# Side-chain swaps in a minibinder against a glyoxalase-related protein

The target is a glyoxalase-related domain-containing protein from Paracoccaceae.

Target sequence: MTALAEAKAQARALRRALADQGRAISHAQALELVARQEGARDWNTLHARLAGAAPPPWSLGQRVSGRYLGQRFTGQLTAMARRGRGHAVTIRLDHPIDTVRFESFSNLRRVLHGVIDGQGLSPRRTSDGAPQLVLRPG

Its site centres on a strand, Phe105 to Leu108, and the preceding loop, which carries Val100, Phe102 and Ser104. Tyr68, Arg109, His113 and Gln132 form a more polar patch.

The 63-residue binder meets this site with two helices, a loop and a strand.

Starting design: GEKEEREFREFLEELIENGDPEDIFIIKDKNGNPQEVAGPETKEEMAELIRLLRKAFLDEMAR

Co-folded model of the target and the binder:
């Protein structure tokens, strides 16, 4: 699904949600709200941006590396879907990482899930301020 | 301590948000023996896993 198609789907979902609450809005109004949510001044601006946007830098099956909860990894991008201004991603690791530092249990992760922005950084952060996920090509 | 409790809470939050059925957990039972537990596939399995992890954490903090 293209970014433009996703934005239009968001507008339809917003319109349905508001109608369910008794607040009818037009399709055009929903598109303008989605544009504002995405940081554009209006729908024409967002539409032009999305219609002319370069493809995402990521491809399914691509080799990736990065950090997750501070631990380095390498692996393969196995799923990707647009999530707002970023992407929800799934990564299959070459080698499992243990995300836990307690003695009484371990959590061995071979599959990572997260959301990244256009820079490959998650908006979610650990308590020390680092991104929960940092993703890089190769 | 307070640091360990914060780290455990952050771990649980991350697990709930990003956990995967292919995850593997190694959890010491009441006798200290490691037991392998697969990642949860349902909300009920997640709740049970969290109970086991919280018990293991609290036992560790009490030592």
């Amino acid at each position: 699904m293209t970014a433009l198609a996703e934005a239009k789907a968001q507008a339809r979902a917003l319109r349905r949600a508001l109608a369910d609450q008794g607040r009818a809005i037009s399709h055009a109004q929903a598109l303008e709200l989605v544009a504002r949510q995405e940081g554009a001044r209006d729908w024409n601006t967002l539409h032009a941006r999305l219609a002319g946007a370069a493809p995402p830098p990521w491809s399914l099956g691509q080799r990736v590396s990065g950090r997750y909860l501070g631990q380095r990894f390498t692996g393969q991008l196995t799923a990707m879907a647009r999530r707002g201004r970023g992407h929800a991603v799934t990564i299959r690791l070459d080698h499992p990482i243990d995300t836990v530092r307690f003695e009484s249990f371990s959590n061995l992760r071979r599959v990572l899930h997260g959301v990244i922005d256009g820079q490959g950084l998650s908006p979610r952060r650990t308590s020390d301020g680092a991104p929960q996920l940092v993703l890089r090509p190769g | 301590g307070e640091k360990e409790e914060r780290e455990f809470r952050e771990f649980l939050e991350e697990l709930i948000e990003n956990g995967d059925p292919e995850d593997i957990f190694i959890i010491k039972d009441k006798n200290g023996n490691p037991q392998e537990v697969a990642g949860p596939e349902t909300k009920e399995e997640m709740a049970e896993l969290i109970r086991l992890l919280r018990k293991a954490f609290l036992d560790e903090m009490a030592r």

Structures and outcomes alike are computed rather than measured, with each effect drawn from a comparison of modelled interfaces. Every swap is made in the working design, the best binder so far. Below, residues numbered up to 63 are the binder's, and higher numbers are the target's.

## D23N and L53P

Loop residue Asp23 forms a salt bridge with target Arg109, and Leu53 in the second helix rests against Phe105. What do asparagine and proline do here?

The design is predicted to bind far more weakly and is dropped. Asn23 touches Arg109 without the bridge, while Pro53 loses Phe105 and may distort its helix.

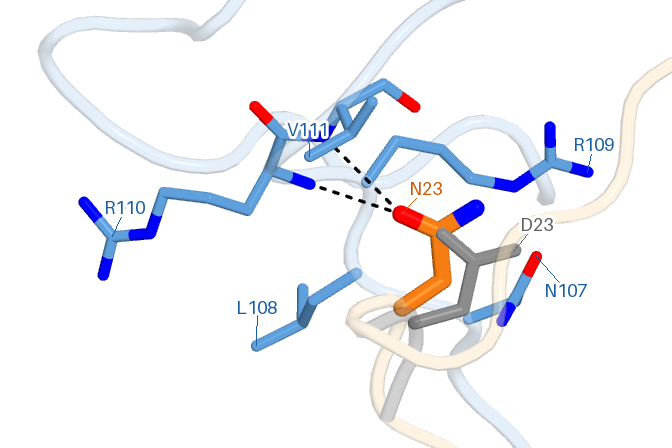
D23N near target Arg109, with the old side chain gray, the new one orange and target residues blue. These views use one predicted model apiece and draw its polar contacts as dashes; the text counts only contacts that most of the models share.

## I24V

Ile24 in the strand hydrogen-bonds to target Leu108, backbone to backbone. Does a smaller side chain matter?

Predicted binding is about the same, so Ile24 stays. Val24, also well suited to strands, keeps the pairing and adds a backbone hydrogen bond to Asn107.

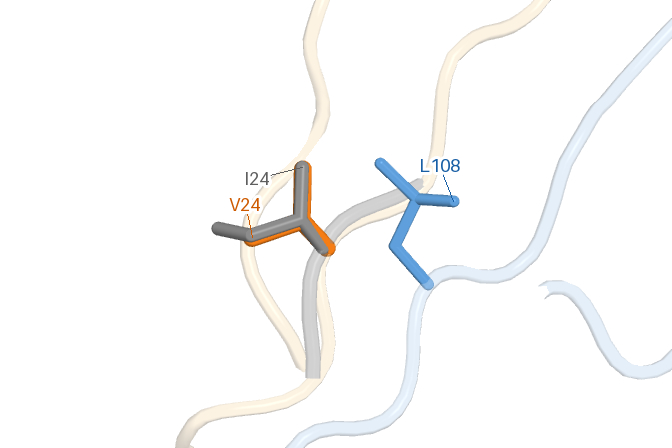
I24V beside target Leu108.

## E10I and E14F

In the first helix, Glu10 hydrogen-bonds to target Ser127, while Glu14 bonds to Tyr68, touches Leu69 and pairs with Arg109. How do hydrophobic replacements fare?

This version is predicted to bind more weakly and is set aside. Both side chains still lie against the target, but their hydrogen bonds and salt bridge vanish, as do Asn18's bonds to Tyr68 and Gln132. Packing apparently cannot replace these polar links.

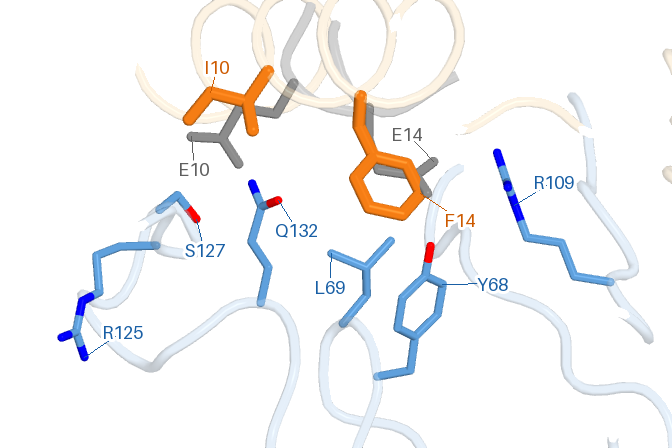
E14F and E10I with target Tyr68, Leu69, Arg109 and Ser127.

## E14W and I26F

Glu14 sits at target Tyr68 and Arg109, and strand residue Ile26 pairs with Ser106. What if both become large aromatics?

The result is predicted to bind far more weakly and is discarded. It has no reliable modelled placement, so crowding is only a guess.

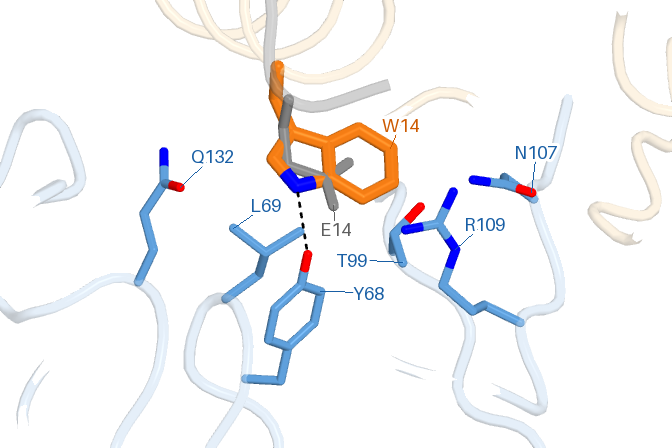
E14W with target Tyr68, Leu69 and Arg109.

## E14D and L52K

Suppose Glu14, facing target Tyr68, Leu69 and Arg109, is shortened, while Leu52, a second-helix residue without lasting target contact, becomes lysine. What follows?

The pair is predicted to bind more tightly, and both swaps enter the working design. Asp14 keeps the old partners and adds a hydrogen bond to Gln132, while Asn18 releases Tyr68 and Gln132. Lys52 stays off the target. The shorter acid may fit better, but neither swap is tested alone.

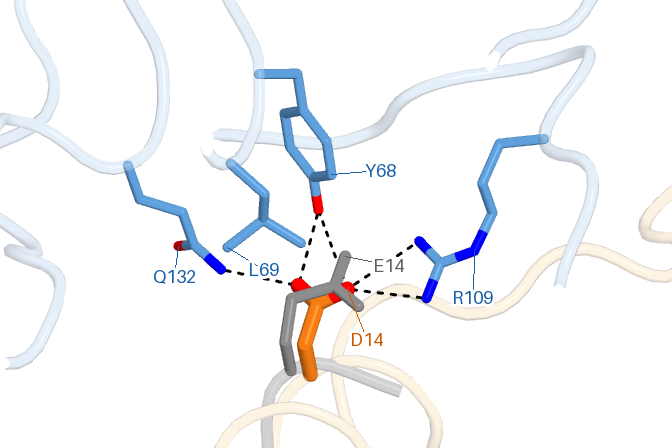
E14D among target Tyr68, Leu69, Arg109 and Gln132.

## E4I and E60Y

Glu4 in the first helix touches target Phe102. Glu60 in the second lies along Phe102 to Ser104, hydrogen-bonding to that loop's backbone and Ser104's side chain. Can isoleucine and tyrosine stand in?

The design is predicted to bind more weakly, so both glutamates remain. The replacements keep the packing, but Tyr60 makes none of those bonds, and Lys28 loses its backbone pairing with Ser104. The loop is probably less well anchored.

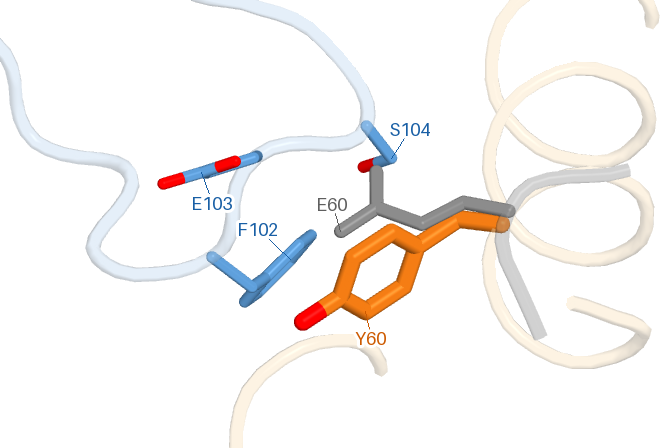
E60Y beside target Phe102, Glu103 and Ser104.

## E10N and N18Q

Along the first helix, Glu10 hydrogen-bonds to target Ser127 and Asn18 touches His113. What comes of asparagine at 10 and glutamine at 18?

This variant is predicted to bind far more weakly and is left behind. Asn10 still bonds to Ser127, and Gln18 still meets His113. A negative charge is gone, but the contacts do not explain so large a drop.

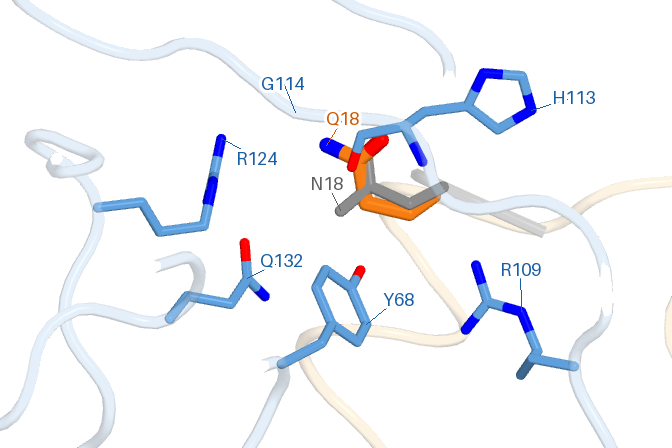
N18Q with target Tyr68, His113 and Gln132.

## E13D and I24V

Glu13 in the first helix only grazes target Arg124, and Ile24 pairs with Leu108. What if each loses a carbon?

The design is predicted to bind more tightly, and both swaps are kept. Asp13 remains peripheral, while Val24 again adds a backbone bond to Asn107. Since I24V alone made no clear difference earlier, the source of the gain is uncertain.

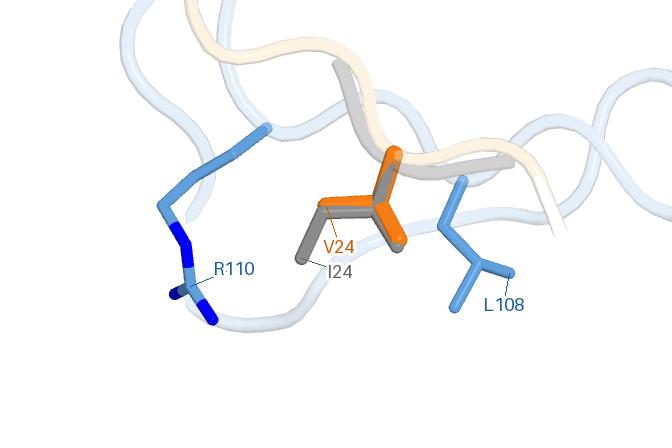
I24V with target Leu108 and Arg110.

## L15T and D20N

Leu15 in the first helix brushes target Asn107 and Arg109. Loop residue Asp20 rests on Val111 and hydrogen-bonds to His113. How do threonine and asparagine compare?

With them, the binder is predicted to bind far more weakly, and neither is kept. Asn20 loses the His113 bond and most of its packing, while Thr15 remains marginal. A loosened loop or poorer packing within the binder could be responsible.

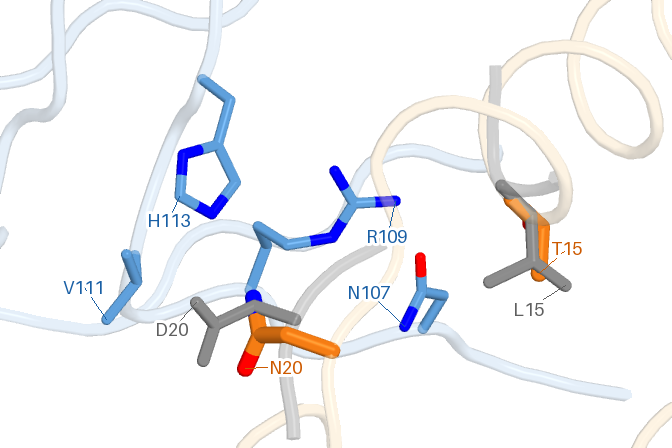
D20N and L15T with target Asn107, Arg109, Val111 and His113.

## E60S

Glu60 touches target Phe102 and hydrogen-bonds to Glu103 and Ser104. Can a small polar residue do that job?

The serine design is predicted to bind more weakly, so Glu60 stays. Ser60 reaches only Ser104, and Lys28 again loses its pairing there. Together with the tyrosine variant, this suggests that glutamate's hold on the loop backbone matters.

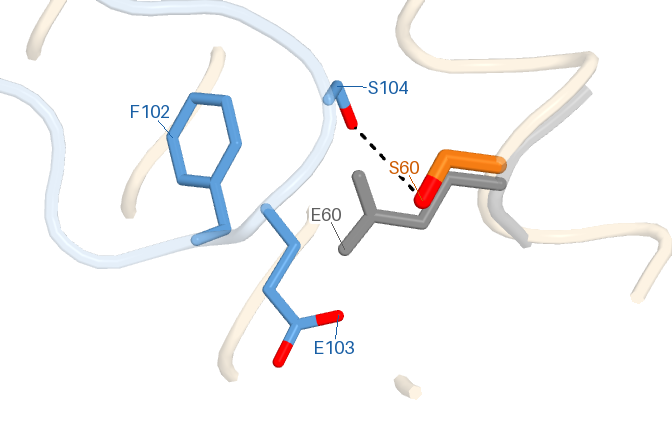
E60S beside target Phe102, Glu103 and Ser104.

## F11Q and V24A

Phe11 in the first helix nestles against target Val100, Phe105 and Asn107, while Val24's backbone bonds to Asn107 and Leu108. What happens with glutamine and alanine?

This design is predicted to bind more weakly and is dropped. Gln11 hydrogen-bonds to Thr99 but leaves Phe105 and Asn107, and Ala24 keeps only the Leu108 bond. The new polar contacts may not repay the lost aromatic packing.

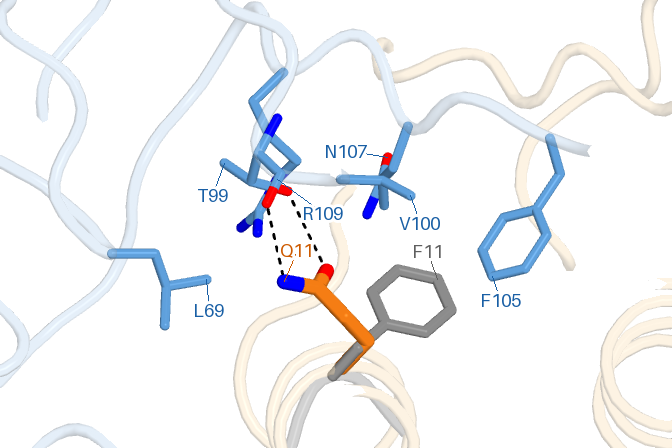
F11Q with target Thr99, Val100, Phe105 and Asn107.

## F8H and I27F

Phe8 in the first helix lies against target Phe102 and Phe105, while strand residue Ile27 skims Ser104 and Phe105. What do histidine at 8 and phenylalanine at 27 bring?

The combination is predicted to bind more weakly, leaving the working design unchanged. His8 retains only Phe102, although Phe27 now meets Phe105. The more polar histidine may suit this aromatic patch poorly.

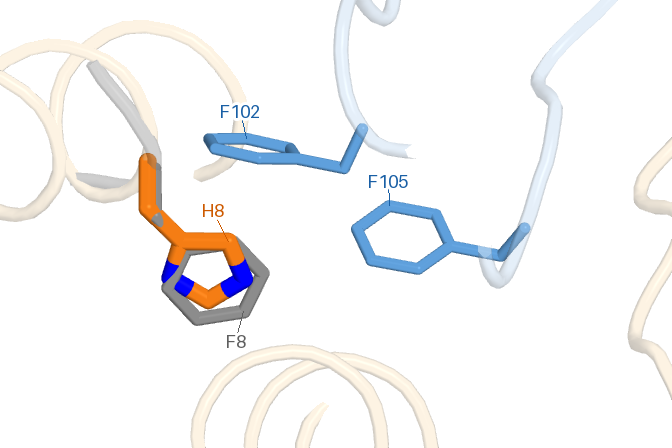
F8H beside target Phe102 and Phe105.

## F11Y

Phe11 contacts target Val100, Phe105 and Asn107. What does adding a hydroxyl do?

The tyrosine version is predicted to bind more tightly and becomes the working design. Tyr11 preserves the ring's contacts and hydrogen-bonds to Asn107. It likely suits a spot that is hydrophobic with a polar edge.

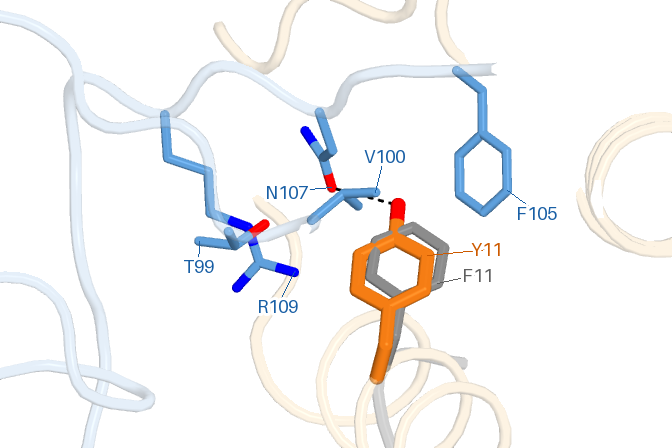
F11Y with target Val100, Phe105 and Asn107.

## D14N and L53R

Asp14 bonds to target Tyr68 and Gln132 and pairs with Arg109, while Leu53 leans on Phe105. What if the first turns neutral and the second positive?

The design is predicted to bind far more weakly and is discarded. Its position is too uncertain to read contacts from. Losing the salt bridge and placing a charge in hydrophobic packing are both plausible causes.

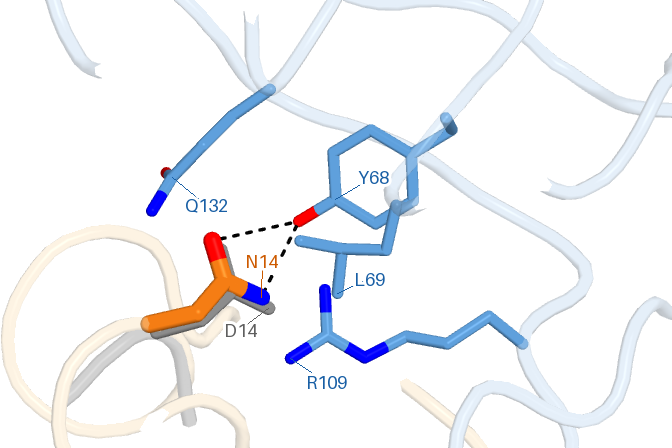
D14N with target Tyr68, Arg109 and Gln132.

## Y11T and E22R

Tyr11 covers target Val100, Phe105 and Asn107, and loop residue Glu22 forms a salt bridge with Arg92. How do a smaller residue and a reversed charge fare?

This variant is predicted to bind far more weakly and is not kept. Thr11 hardly reaches the hydrophobic patch, and Arg22 rests on Val111 without the bridge. Either loss could contribute.

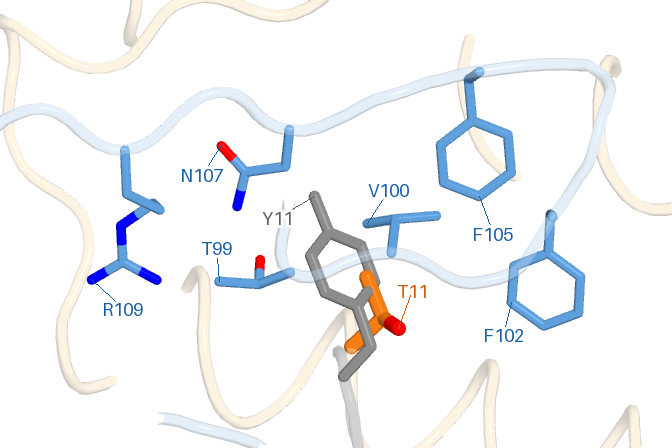
Y11T with target Val100, Phe102, Phe105 and Asn107.

## F25E and K28R

On the strand, Phe25 lies against target Asn107 and Lys28 pairs with Ser104's backbone. What is the effect of glutamate and arginine?

The result is predicted to bind far more weakly, so the working design stands. No dependable arrangement emerges to explain why, though losing the phenylalanine might unsettle the strand.

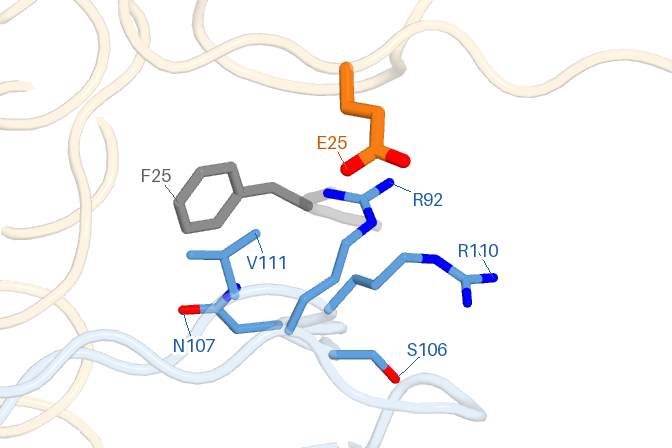
F25E laid onto the earlier design's pose, with target Arg92, Ser106 and Asn107.

## The resulting design

The best design overall carries F11Y, E13D, E14D, I24V and L52K, and is predicted to bind far more tightly than the start.

Final sequence: GEKEEREFREYLDDLIENGDPEDVFIIKDKNGNPQEVAGPETKEEMAELIRKLRKAFLDEMAR

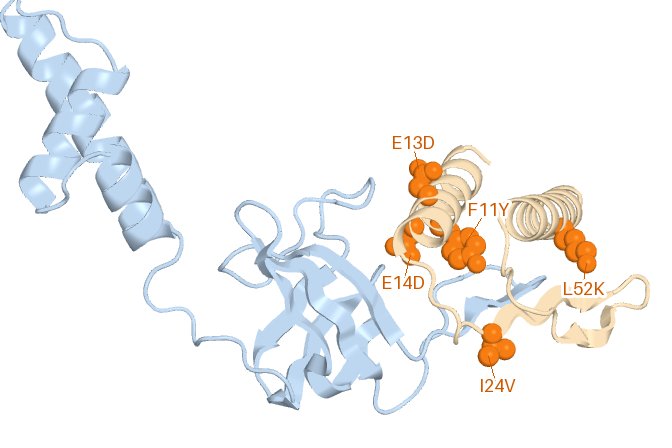
The final complex, with the target pale blue, the binder pale orange and changed side chains as orange spheres.

## What this target wants

The predictions favor a binder strand whose backbone at 24, 26 and 28 pairs with target Leu108, Ser106 and Ser104. Beside it, they favor hydrophobic side chains at 8, 53 and 57 against Phe102 and Phe105, and tyrosine at 11 to combine packing with a bond to Asn107.

Around this core they favor acids: Asp14 at target Tyr68, Arg109 and Gln132, Glu60 at the Glu103 and Ser104 backbone, Glu10 at Ser127, and Asp20, Glu22 and Asp23 facing His113, Arg92 and Arg109.

They argue against removing those charges, putting aromatics at 14, giving up the ring at 11 or 25, and placing proline or arginine at 53. The preferences at 11 and 60 have support from single swaps, while the rest come from paired swaps or modelled contacts and are less certain.